# Redesigning a minibinder for a DUF4864 protein, one round at a time

The target is a DUF4864 domain-containing protein from Rhodocytophaga.

Target sequence: MLIHLSIDQPMPSPDILPQQVVAIQLKALQDNDETNTGISITFNFAAPDNKAYTGPLDKFIQLVKNPVYAPLLNFKKCEVNKIHIEGDEAQQIVIITDQTGKKSAFLFSLSKQQNGPYQNCWMTDSVIRLAYEDKLVKA

Starting binder, 87 residues: SFKILLFELIIFLIKKFKGNEKIRKYFSDIGEKIFKLDEKGKLSDKEAKKLLQKIVMVANRKMIEIGIDNDKFQKFLLELYLKYLAQ

Predicted complex (target, then binder):
């Protein structure tokens, strides 16, 4: 039933702030299980151009499980810098500490959708891994 | 400026993909198109920023797909981000 699936999973909404969009994805990825529901939730928030490039969902799952992105799955803790919002664009640095204690850095880039079914919703344009350095935490 | 960063990224990618002629040529061809736009005065700093972001995403995906080392790219992206913040 489409209604049951839609109601149970977080979806983009104009009421969700961009830092909340990032937080929803981080919690989903942290709690990801063998059914990959967390990755599916993350894909719900991928902006249309991002979805077109990284999808369909089965390919997106493979991308997230690659060693470059895998630290986002089932991490021990995360730390986020203050989100930077400029007009309809936003960026947030996320620092992940994985289960072995190793730190990695990811730049989330988001935009508020201007048209289409997600008009006025913040969605993720990209998640790009950066080399980790301590100065990112204070930046 | 984002124009300078964009050309630096393209040069980095052409060198990085020396071992894959199809992908190296892909970025080389993009570099030529961007250079021609700049010569015609059709490459604003805002447009260069948007192209930079898109090329980073494409390059990141291609490195993952062919399984080549991503560490130097992650360091390059950190330096790019820090230059953006310092301005």
């Amino acid at each position: 039933m489409l209604i049951h699936l839609s109601i149970d999973q977080p979806m983009p909404s104009p009421d969700i702030l961009p830092q909340q969009v990032v937080a929803i994805q981080l919690k989903a990825l942290q709690d990801n299980d063998e059914t990959n529901t967390g990755i599916s939730i993350t894909f719900n928030f991928a902006a249309p151009d991002n979805k077109a490039y990284t999808g369909p969902l089965d390919k997106f799952i493979q991308l997230v499980k690659n060693p470059v992105y895998a630290p986002l799955l089932n991490f021990k803790k995360c730390e986020v810098n203050k989100i930077h919002i400029e007009g309809d664009e936003a960026q947030q640095i996320v620092i992940i500490t994985d289960q072995t204690g190793k730190k990695s850095a990811f730049l989330f880039s988001l935009s508020k959708q201007q048209n289409g079914p997600y008009q006025n919703c913040w969605m993720t344009d990209s998640v790009i891994r950066l080399a980790y350095e301590d100065k990112l935490v204070k930046a | 400026s984002f124009k300078i960063l964009l050309f630096e990224l393209i040069i980095f990618l052409i060198k990085k993909f020396k071992g894959n002629e199809k992908i190296r040529k892909y970025f080389s061809d993009i570099g030529e198109k961007i250079f021609k736009l700049d010569e015609k005065g059709k490459l604003s700093d805002k447009e260069a920023k948007k192209l930079l972001q898109k090329i980073v995403m494409v390059a990141n995906r291609k490195m993952i797909e062919i399984g080549i080392d991503n560490d130097k790219f992650q360091k390059f992206l950190l330096e790019l981000y820090l230059k953006y913040l310092a301005q």

Every structure and every verdict below is computed, not measured, so whether any of these designs really binds is unknown.

1. Problem: What happens when four positions change at once, through V58A, I64L, Y84E and L85F? On the binder's helix 3, Val58 rests on the target's Tyr53 and its backbone hydrogen-bonds to it, while Ile64 touches the target's Leu63, Asn66, Val68 and Tyr69. On helix 4, Tyr84 only grazes Glu86 and Gln91, and Leu85 has no steady contact.
Solution: The predicted effect is negative, and the starting design remains the incumbent. Ala58 loses Tyr53, Leu64 keeps only Val68 and Tyr69, and Glu84 touches nothing steadily, though Phe85 reaches His84 and Gln91. The smaller Ala58 probably offers too little surface, but the four mutations can't be separated.

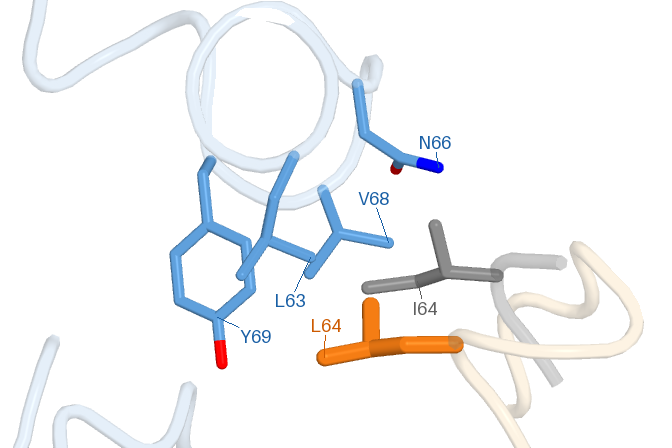
I64L in close-up, with the old side chain in gray, the new one in orange and the target's Leu63, Asn66, Val68 and Tyr69 in blue. These views use one predicted model apiece and draw its polar contacts as dashes; the text counts only contacts that most of the models share.

2. Problem: Can N60D and L78W improve the two helices together? Asn60 hydrogen-bonds to the target's Tyr69 and rests on Ile128. Leu78, on helix 4, sits against Ala131, Glu133 and Leu136.
Solution: The pair is inferior by the score, so the incumbent stays. Asp60 keeps its hydrogen bond and its contact with Ile128. Trp78 touches Leu130 and Leu136 but gives up Ala131 and Glu133, while the binder's Tyr81 loses Leu130 and Leu136. Trp78's bulk may be crowding its neighbors.

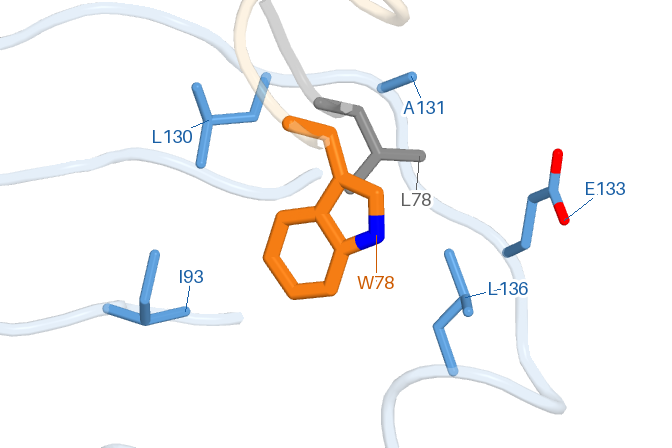
L78W beside the target's Ile93, Leu130, Ala131, Glu133 and Leu136.

3. Problem: How do N60L and Q74N fare? Asn60 has the contacts just described. Gln74, near the start of helix 4, lies along the target's Arg129, Leu130 and Ala131, and its backbone hydrogen-bonds to the backbone of Ala131.
Solution: This version comes out far behind in the prediction, and the incumbent is kept. The model gives no trustworthy placement for it, so there are no new contacts to read. One likely factor is that leucine's side chain cannot replace the hydrogen bond from Asn60 to Tyr69.

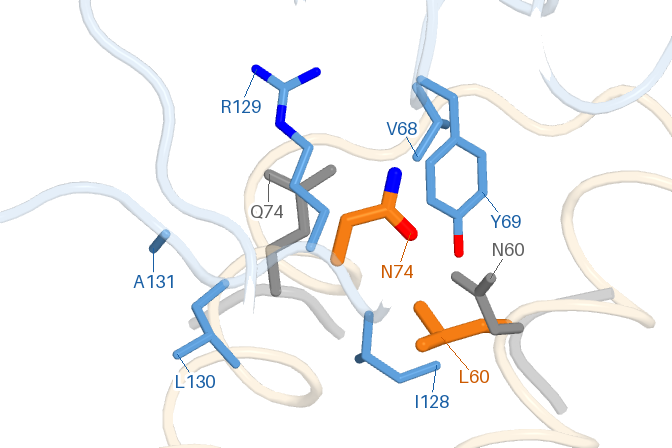
Q74N and N60L laid onto the earlier design's pose, near the target's Val68, Tyr69, Ile128, Arg129, Leu130 and Ala131.

4. Problem: What if the charge at one position is reversed and a charge is added at another, with R61E and Y84R? The side chain of Arg61, on helix 3, hydrogen-bonds to the backbone of the target's Tyr53 and rests on that residue. Tyr84 grazes Glu86 and Gln91.
Solution: By the score, it is a tie, and the incumbent is not replaced. Glu61 still rests on Tyr53 and adds Leu63, and Arg84 hydrogen-bonds to Gln91. Elsewhere, Tyr81 loses Leu136 and Leu82 loses Lys135. The gains and losses may simply offset each other.

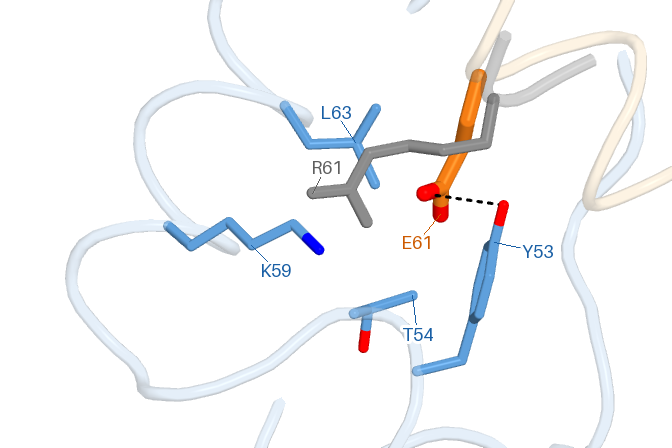
R61E near the target's Tyr53, Thr54, Lys59 and Leu63.

5. Problem: Does the interface accept V58A, I64N, L77F and Y81R together? Val58 and Ile64 hold the helix 3 contacts given in the first round. On helix 4, Leu77 grazes Ile128, Arg129 and Leu130, while Tyr81 sits among the target's Ile93, Leu107, Leu130 and Leu136.
Solution: The predicted effect is strongly negative, and the incumbent carries on. Again the model offers no reliable placement. A plausible cause is polarity: Arg81 brings a charge, and Asn64 a polar group, to places where the target is largely nonpolar.

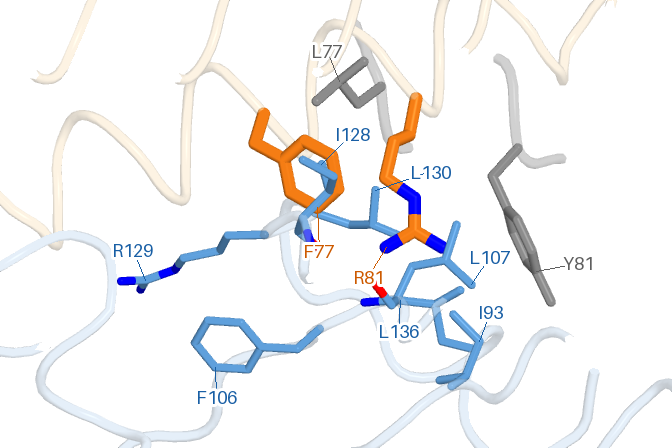
Y81R and L77F laid onto the earlier design's pose, near the target's Ile93, Phe106, Leu107, Ile128, Arg129, Leu130 and Leu136.

6. Problem: Can residues that don't touch the target matter? D45R and K50R both fall on helix 3, at positions with no steady target contact.
Solution: The double mutant is superior by the score and becomes the new incumbent. Neither arginine gains a steady contact. The only listed change is on helix 4, where the binder's Glu79 now forms a salt bridge with the target's Lys135 while lying close to the like-charged Glu133. The contacts don't explain how the two mutations would produce this.

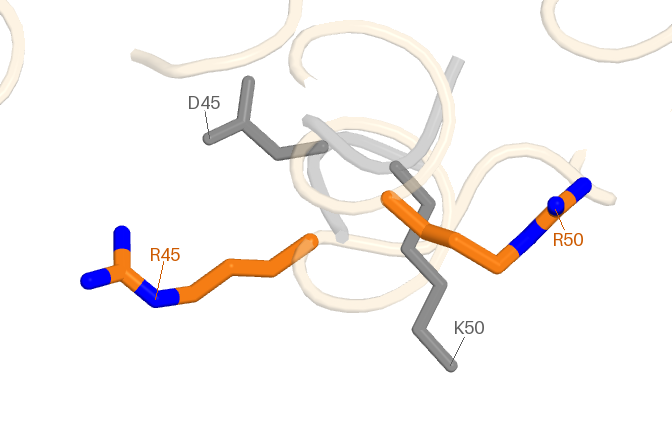
D45R and K50R, with no target residue close enough to be drawn.

7. Problem: What do the conservative swaps K49R, L77I and Y81F do alongside Y84N? Lys49, on helix 3, forms salt bridges with the target's Glu86 and Glu89. Leu77 grazes its neighbors, Tyr81 now rests on Ile93, Leu107 and Leu130, and Tyr84 rests on Gln91.
Solution: The set falls far behind in the prediction, leaving the incumbent in place. Arg49 keeps both salt bridges and Ile77 settles on Leu130. Phe81 trades Leu130 for Gln91, Asn84 only brushes Gln91, and the salt bridge from Glu79 to Lys135 disappears. These modest shifts hardly explain so large a drop.

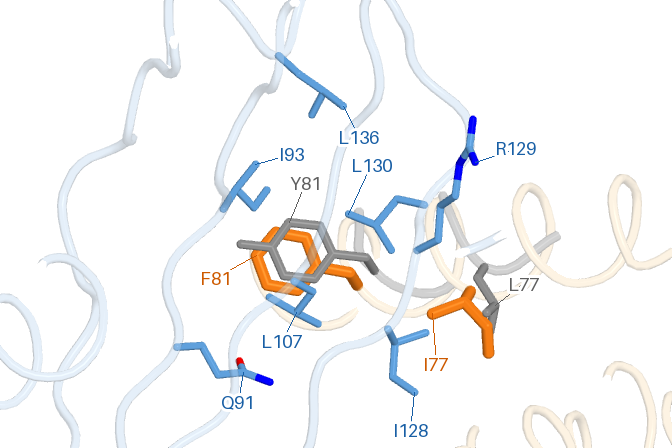
Y81F and L77I near the target's Gln91, Ile93, Leu107, Ile128, Arg129, Leu130 and Leu136.

8. Problem: How does the middle of helix 3 respond to M57G and R61F? Met57 rests on the target's Tyr53, which Arg61 also touches and hydrogen-bonds through its backbone.
Solution: The prediction places this pair behind the incumbent, which stays. Gly57 has no steady contact, and Phe61 shifts to Lys59 and Leu63, so both leave Tyr53. Asn60 also loses Ile128. Glycine has no side chain with which to cover Tyr53, a likely part of the loss.

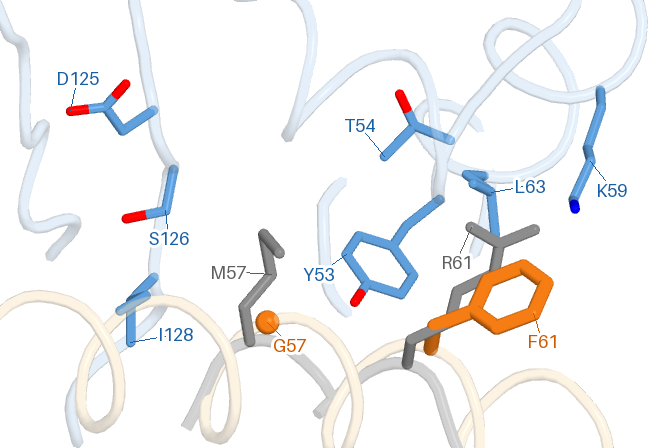
R61F and M57G near the target's Tyr53, Thr54, Lys59, Leu63, Asp125, Ser126 and Ile128.

9. Problem: What follows from K49S, V56I, I64Q and L82E? Lys49 pairs with Glu86 and Glu89, Val56 rests on Ile128, Ile64 touches Leu63, Asn66, Val68 and Tyr69, and Leu82, late in helix 4, rests on Lys135.
Solution: By the score, the quadruple mutant is much inferior, and the incumbent survives. Ser49 makes no steady contact, and Gln64 keeps only Asn66, now with a hydrogen bond. Ile56 holds Ile128, and Glu82 pairs with Lys135 but lies close to Glu133. Uncharged serine cannot replace lysine's salt bridges, which probably contributes.

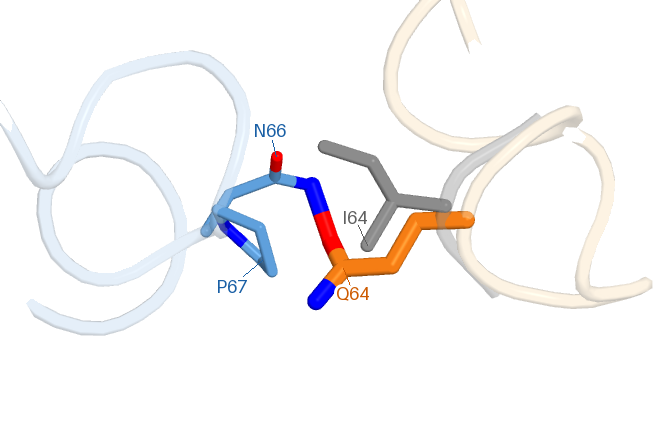
I64Q near the target's Asn66 and Pro67, with the old binder laid onto the new pose.

10. Problem: Can helix 4 take K75Y and Y81D? Lys75 rests on the target's Ala131, and Tyr81 on Ile93, Leu107 and Leu130.
Solution: A large negative effect is predicted, and the incumbent is retained. Tyr75 still rests on Ala131, whereas Asp81 keeps only Leu130. Suspicion therefore falls on Asp81, which puts a negative charge against nonpolar residues, though the round doesn't isolate it.

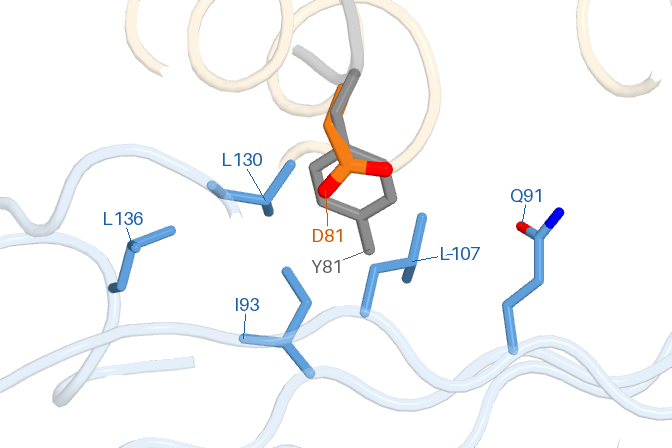
Y81D near the target's Gln91, Ile93, Leu107, Leu130 and Leu136.

11. Problem: What do Q74N and Y84I do together? Gln74 lies along Arg129, Leu130 and Ala131 with its backbone bond to Ala131, and Tyr84 rests on Gln91.
Solution: The pair comes out behind in the prediction, and the incumbent holds. Asn74 keeps every contact of Gln74, while Ile84 has none that is steady. Farther away, Lys49 loses its salt bridge with Glu89 and Arg61 its hydrogen bond to Tyr53. Those lost polar links may matter, but which mutation disturbs them is unclear.

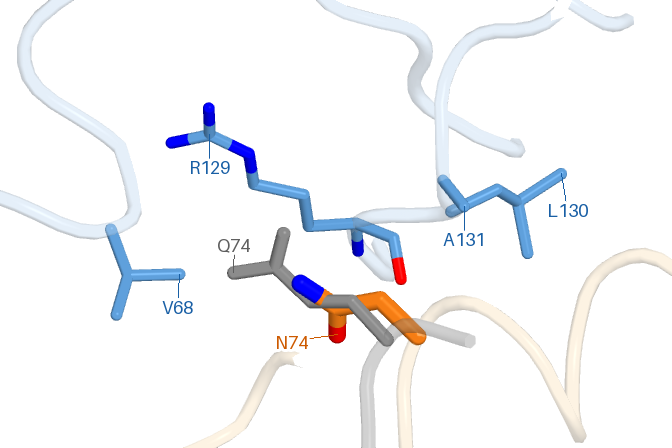
Q74N near the target's Val68, Arg129, Leu130 and Ala131.

12. Problem: What if position 74 loses its side chain altogether, as in Q74G, with Y84K alongside? The old residues have the same contacts as in the previous round.
Solution: The score puts this design far below the incumbent, which continues. Gly74 retains only the backbone hydrogen bond to Ala131, while Lys84 gains a hydrogen bond to Gln91. Leu78 also loses Ala131. The missing side-chain surface at 74 is the likeliest culprit.

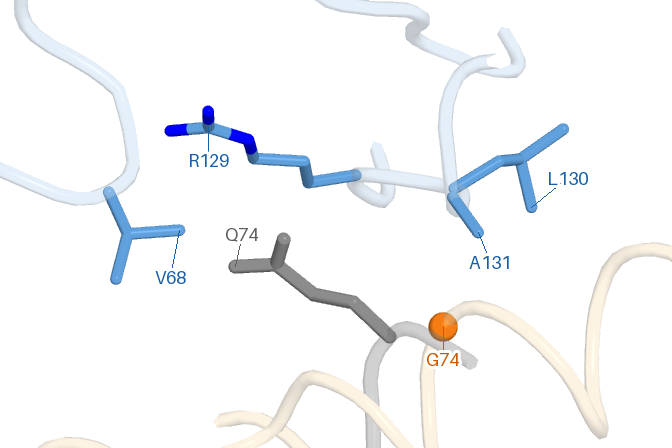
Q74G near the target's Val68, Arg129, Leu130 and Ala131.

13. Problem: How does a broader set, Q53V, M57G, Q74G and Y84M, behave? Gln53, on helix 3, grazes the target's Gln91 and Ser109. Met57 rests on Tyr53, Gln74 on its three neighbors and Tyr84 on Gln91.
Solution: The predicted effect is heavily negative, so the incumbent is unchanged. Val53 and Gly57 merely graze Ser109 and Ile128, Gly74 keeps just its backbone bond, and Met84 has no steady contact. Arg45 does gain a salt bridge with Glu86. That probably cannot offset the surface lost at the two glycines.

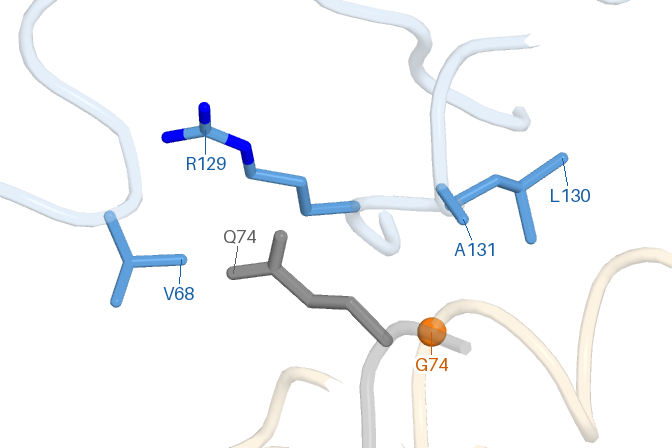
Q74G, from the set with Q53V, M57G and Y84M, near the target's Val68, Arg129, Leu130 and Ala131.

14. Problem: What do I23L, R61Y, L77I and L82R add up to? Ile23, on helix 2, has no steady target contact. Arg61 holds Tyr53, Leu77 grazes Ile128, Arg129 and Leu130, and Leu82 rests on Lys135.
Solution: The set comes out ahead in the prediction and is the new incumbent. Tyr61 touches Thr54, Leu63 and Tyr69, Ile77 rests on Leu130, and Arg82 forms a salt bridge with Glu133. Leu23 still touches nothing. The new pairing of opposite charges at 82 is a plausible contributor, though credit can't be assigned.

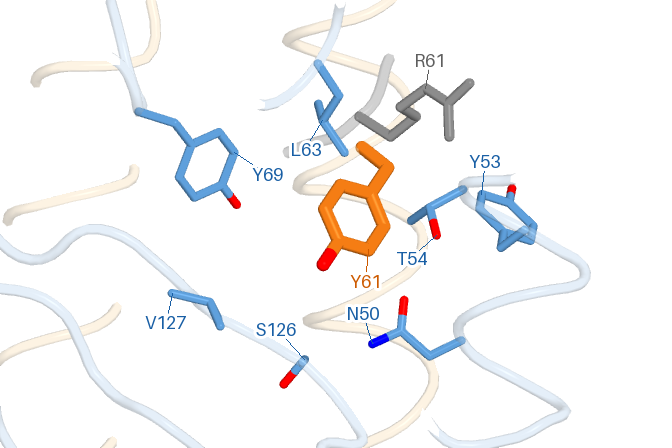
R61Y near the target's Asn50, Tyr53, Thr54, Leu63, Tyr69, Ser126 and Val127.

15. Problem: Can helix 4 be pushed further with Q74L, I77M, R82Q and Y84K? Gln74 keeps its usual contacts, Ile77 rests on Leu130, Arg82 pairs with Glu133, and Tyr84 grazes Glu89 and Gln91.
Solution: The result is far inferior by the score, and the incumbent remains. Leu74 keeps Arg129, Ala131 and the backbone bond but drops Leu130. Met77 moves to Ile128, Gln82 only grazes Lys135, and Lys84 grazes Gln91. Neutral Gln82 cannot form the salt bridge with Glu133, which may be part of the cost.

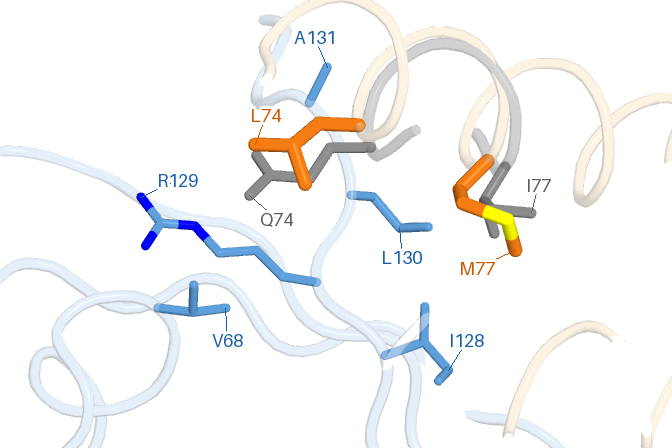
Q74L and I77M near the target's Val68, Ile128, Arg129, Leu130 and Ala131.

16. Problem: What do two small trims on helix 3, V56A and Y61F, change? Val56 rests on Ile128, and Tyr61 touches Thr54, Leu63 and Tyr69.
Solution: A positive effect is predicted, and this design takes over as the incumbent. Ala56 only grazes Ile128, Phe61 rests on Tyr53 and Leu63, and Gln53 gains a hydrogen bond to Ser126. Phe61's nonpolar ring seems a good match for Leu63 and the ring of Tyr53, but the two mutations aren't separated.

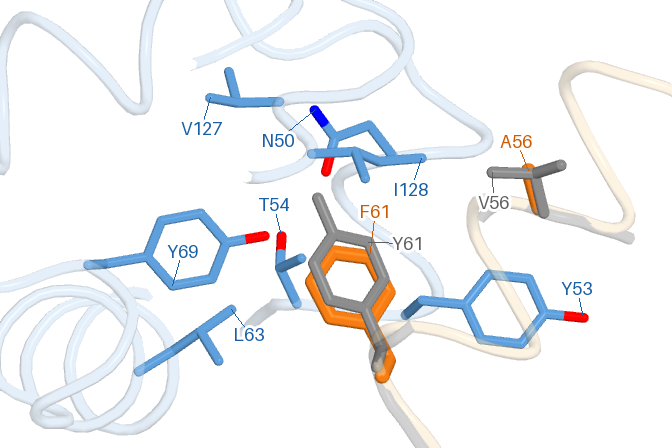
Y61F and V56A near the target's Asn50, Tyr53, Thr54, Leu63, Tyr69, Val127 and Ile128.

17. Problem: How does helix 3 tolerate K49E and K54N? Lys49 pairs with Glu86 and Glu89, and the binder's Lys54 grazes the target's Asp49.
Solution: The double mutant is predicted to be inferior, and the incumbent is kept. Glu49 now lies close to two residues of its own charge, and Asn54 has no steady contact. Gln53 swaps its hydrogen bond to Ser126 for one to Asp125. Repulsion at position 49 is the probable reason.

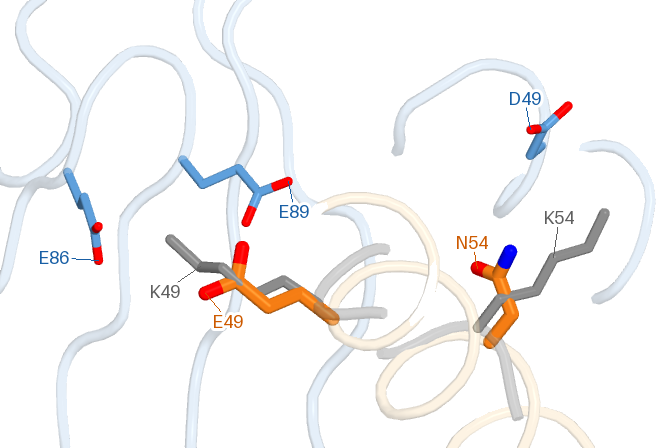
K49E and K54N near the target's Asp49, Glu86 and Glu89.

18. Problem: What happens when Q53M, M57Y, I77V and Y81L arrive together? Gln53 hydrogen-bonds to Ser126 and to the backbone of Asp125. Met57 rests on Tyr53 and Ser126, Ile77 on Ile128 and Leu130, and Tyr81 on Gln91, Ile93 and Leu107.
Solution: This one lands far behind in the prediction, and the incumbent stands. Tyr57 hydrogen-bonds to Asn50 and touches several residues around it, Val77 keeps its contacts, and Leu81 trades Gln91 for Leu130. Met53 rests only on Leu107. Its nonpolar side chain cannot restore Gln53's hydrogen bonds, one likely cost.

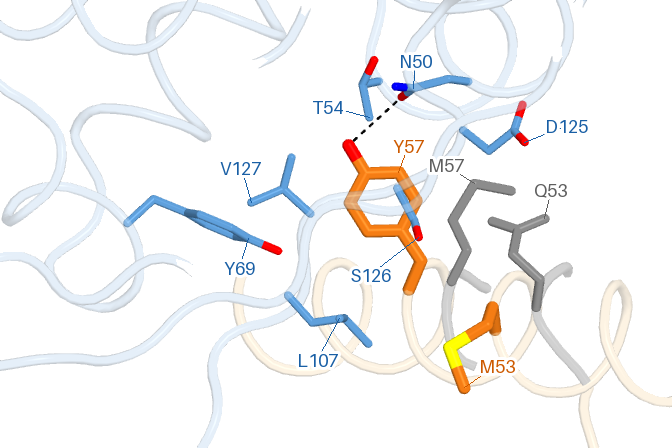
M57Y and Q53M near the target's Asn50, Thr54, Tyr69, Leu107, Asp125, Ser126 and Val127.

19. Problem: Do Y26V and Q74V suit the design? Tyr26, on helix 2, grazes the target's Tyr53, and Gln74 has its familiar contacts with Arg129, Leu130 and Ala131.
Solution: The predicted effect is strongly negative, and the incumbent is not displaced. Val74 keeps all of Gln74's contacts, while Val26 has no steady one. Gln53 loses Ser126 and Asn60 loses Ile128. The contacts at 74 don't explain the drop, and the distant losses can't be traced to either mutation.

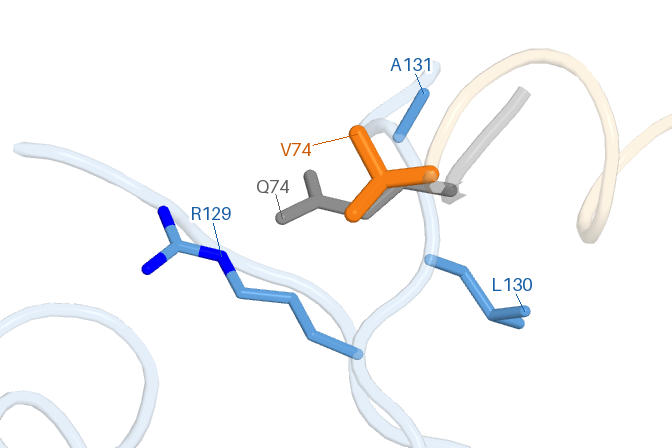
Q74V near the target's Arg129, Leu130 and Ala131.

The best design overall is the one from round 16, which is predicted to be far superior to the start. It carries I23L, D45R, K50R, V56A, R61F, L77I and L82R.

Final binder: SFKILLFELIIFLIKKFKGNEKLRKYFSDIGEKIFKLDEKGKLSRKEAKRLLQKIAMVANFKMIEIGIDNDKFQKFILELYRKYLAQ

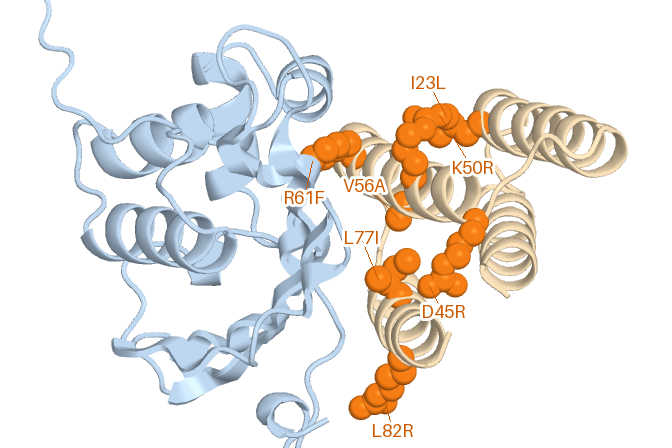
The whole final complex, with the target in pale blue, the binder in pale orange and the side chains that differ from the start as orange spheres.

What does this target want from a binder? The predictions favor positive charge facing its acidic residues: Lys49 against Glu86 and Glu89, Arg45 against Glu86, and Arg82 against Glu133. Serine or glutamate at 49, and glutamate or glutamine at 82, appear only in losing sets.

Between those charges, the predictions favor nonpolar contact. Ile64 serves Leu63, Val68 and Tyr69; Met57 covers Tyr53 and Ser126; Ile77 and Leu78 meet Leu130. Position 61 is tolerant, but its aromatic versions appear in both later gains, and Phe61 is in the final design. Tyr81 is best left alone, since phenylalanine, leucine, arginine and aspartate there all came in sets that scored far worse.

Polar side chains also have their places: Gln53 at Asp125 and Ser126, Asn60 at Tyr69, and Gln74 along Arg129 to Ala131. All four replacements tried at 74 sit in losing sets, even those that keep its contacts. Things to avoid are glycine at 57 or 74, acid at 49 and charge at 81. Most of these mutations were tested in company, so each lesson is a strong hint rather than an isolated effect.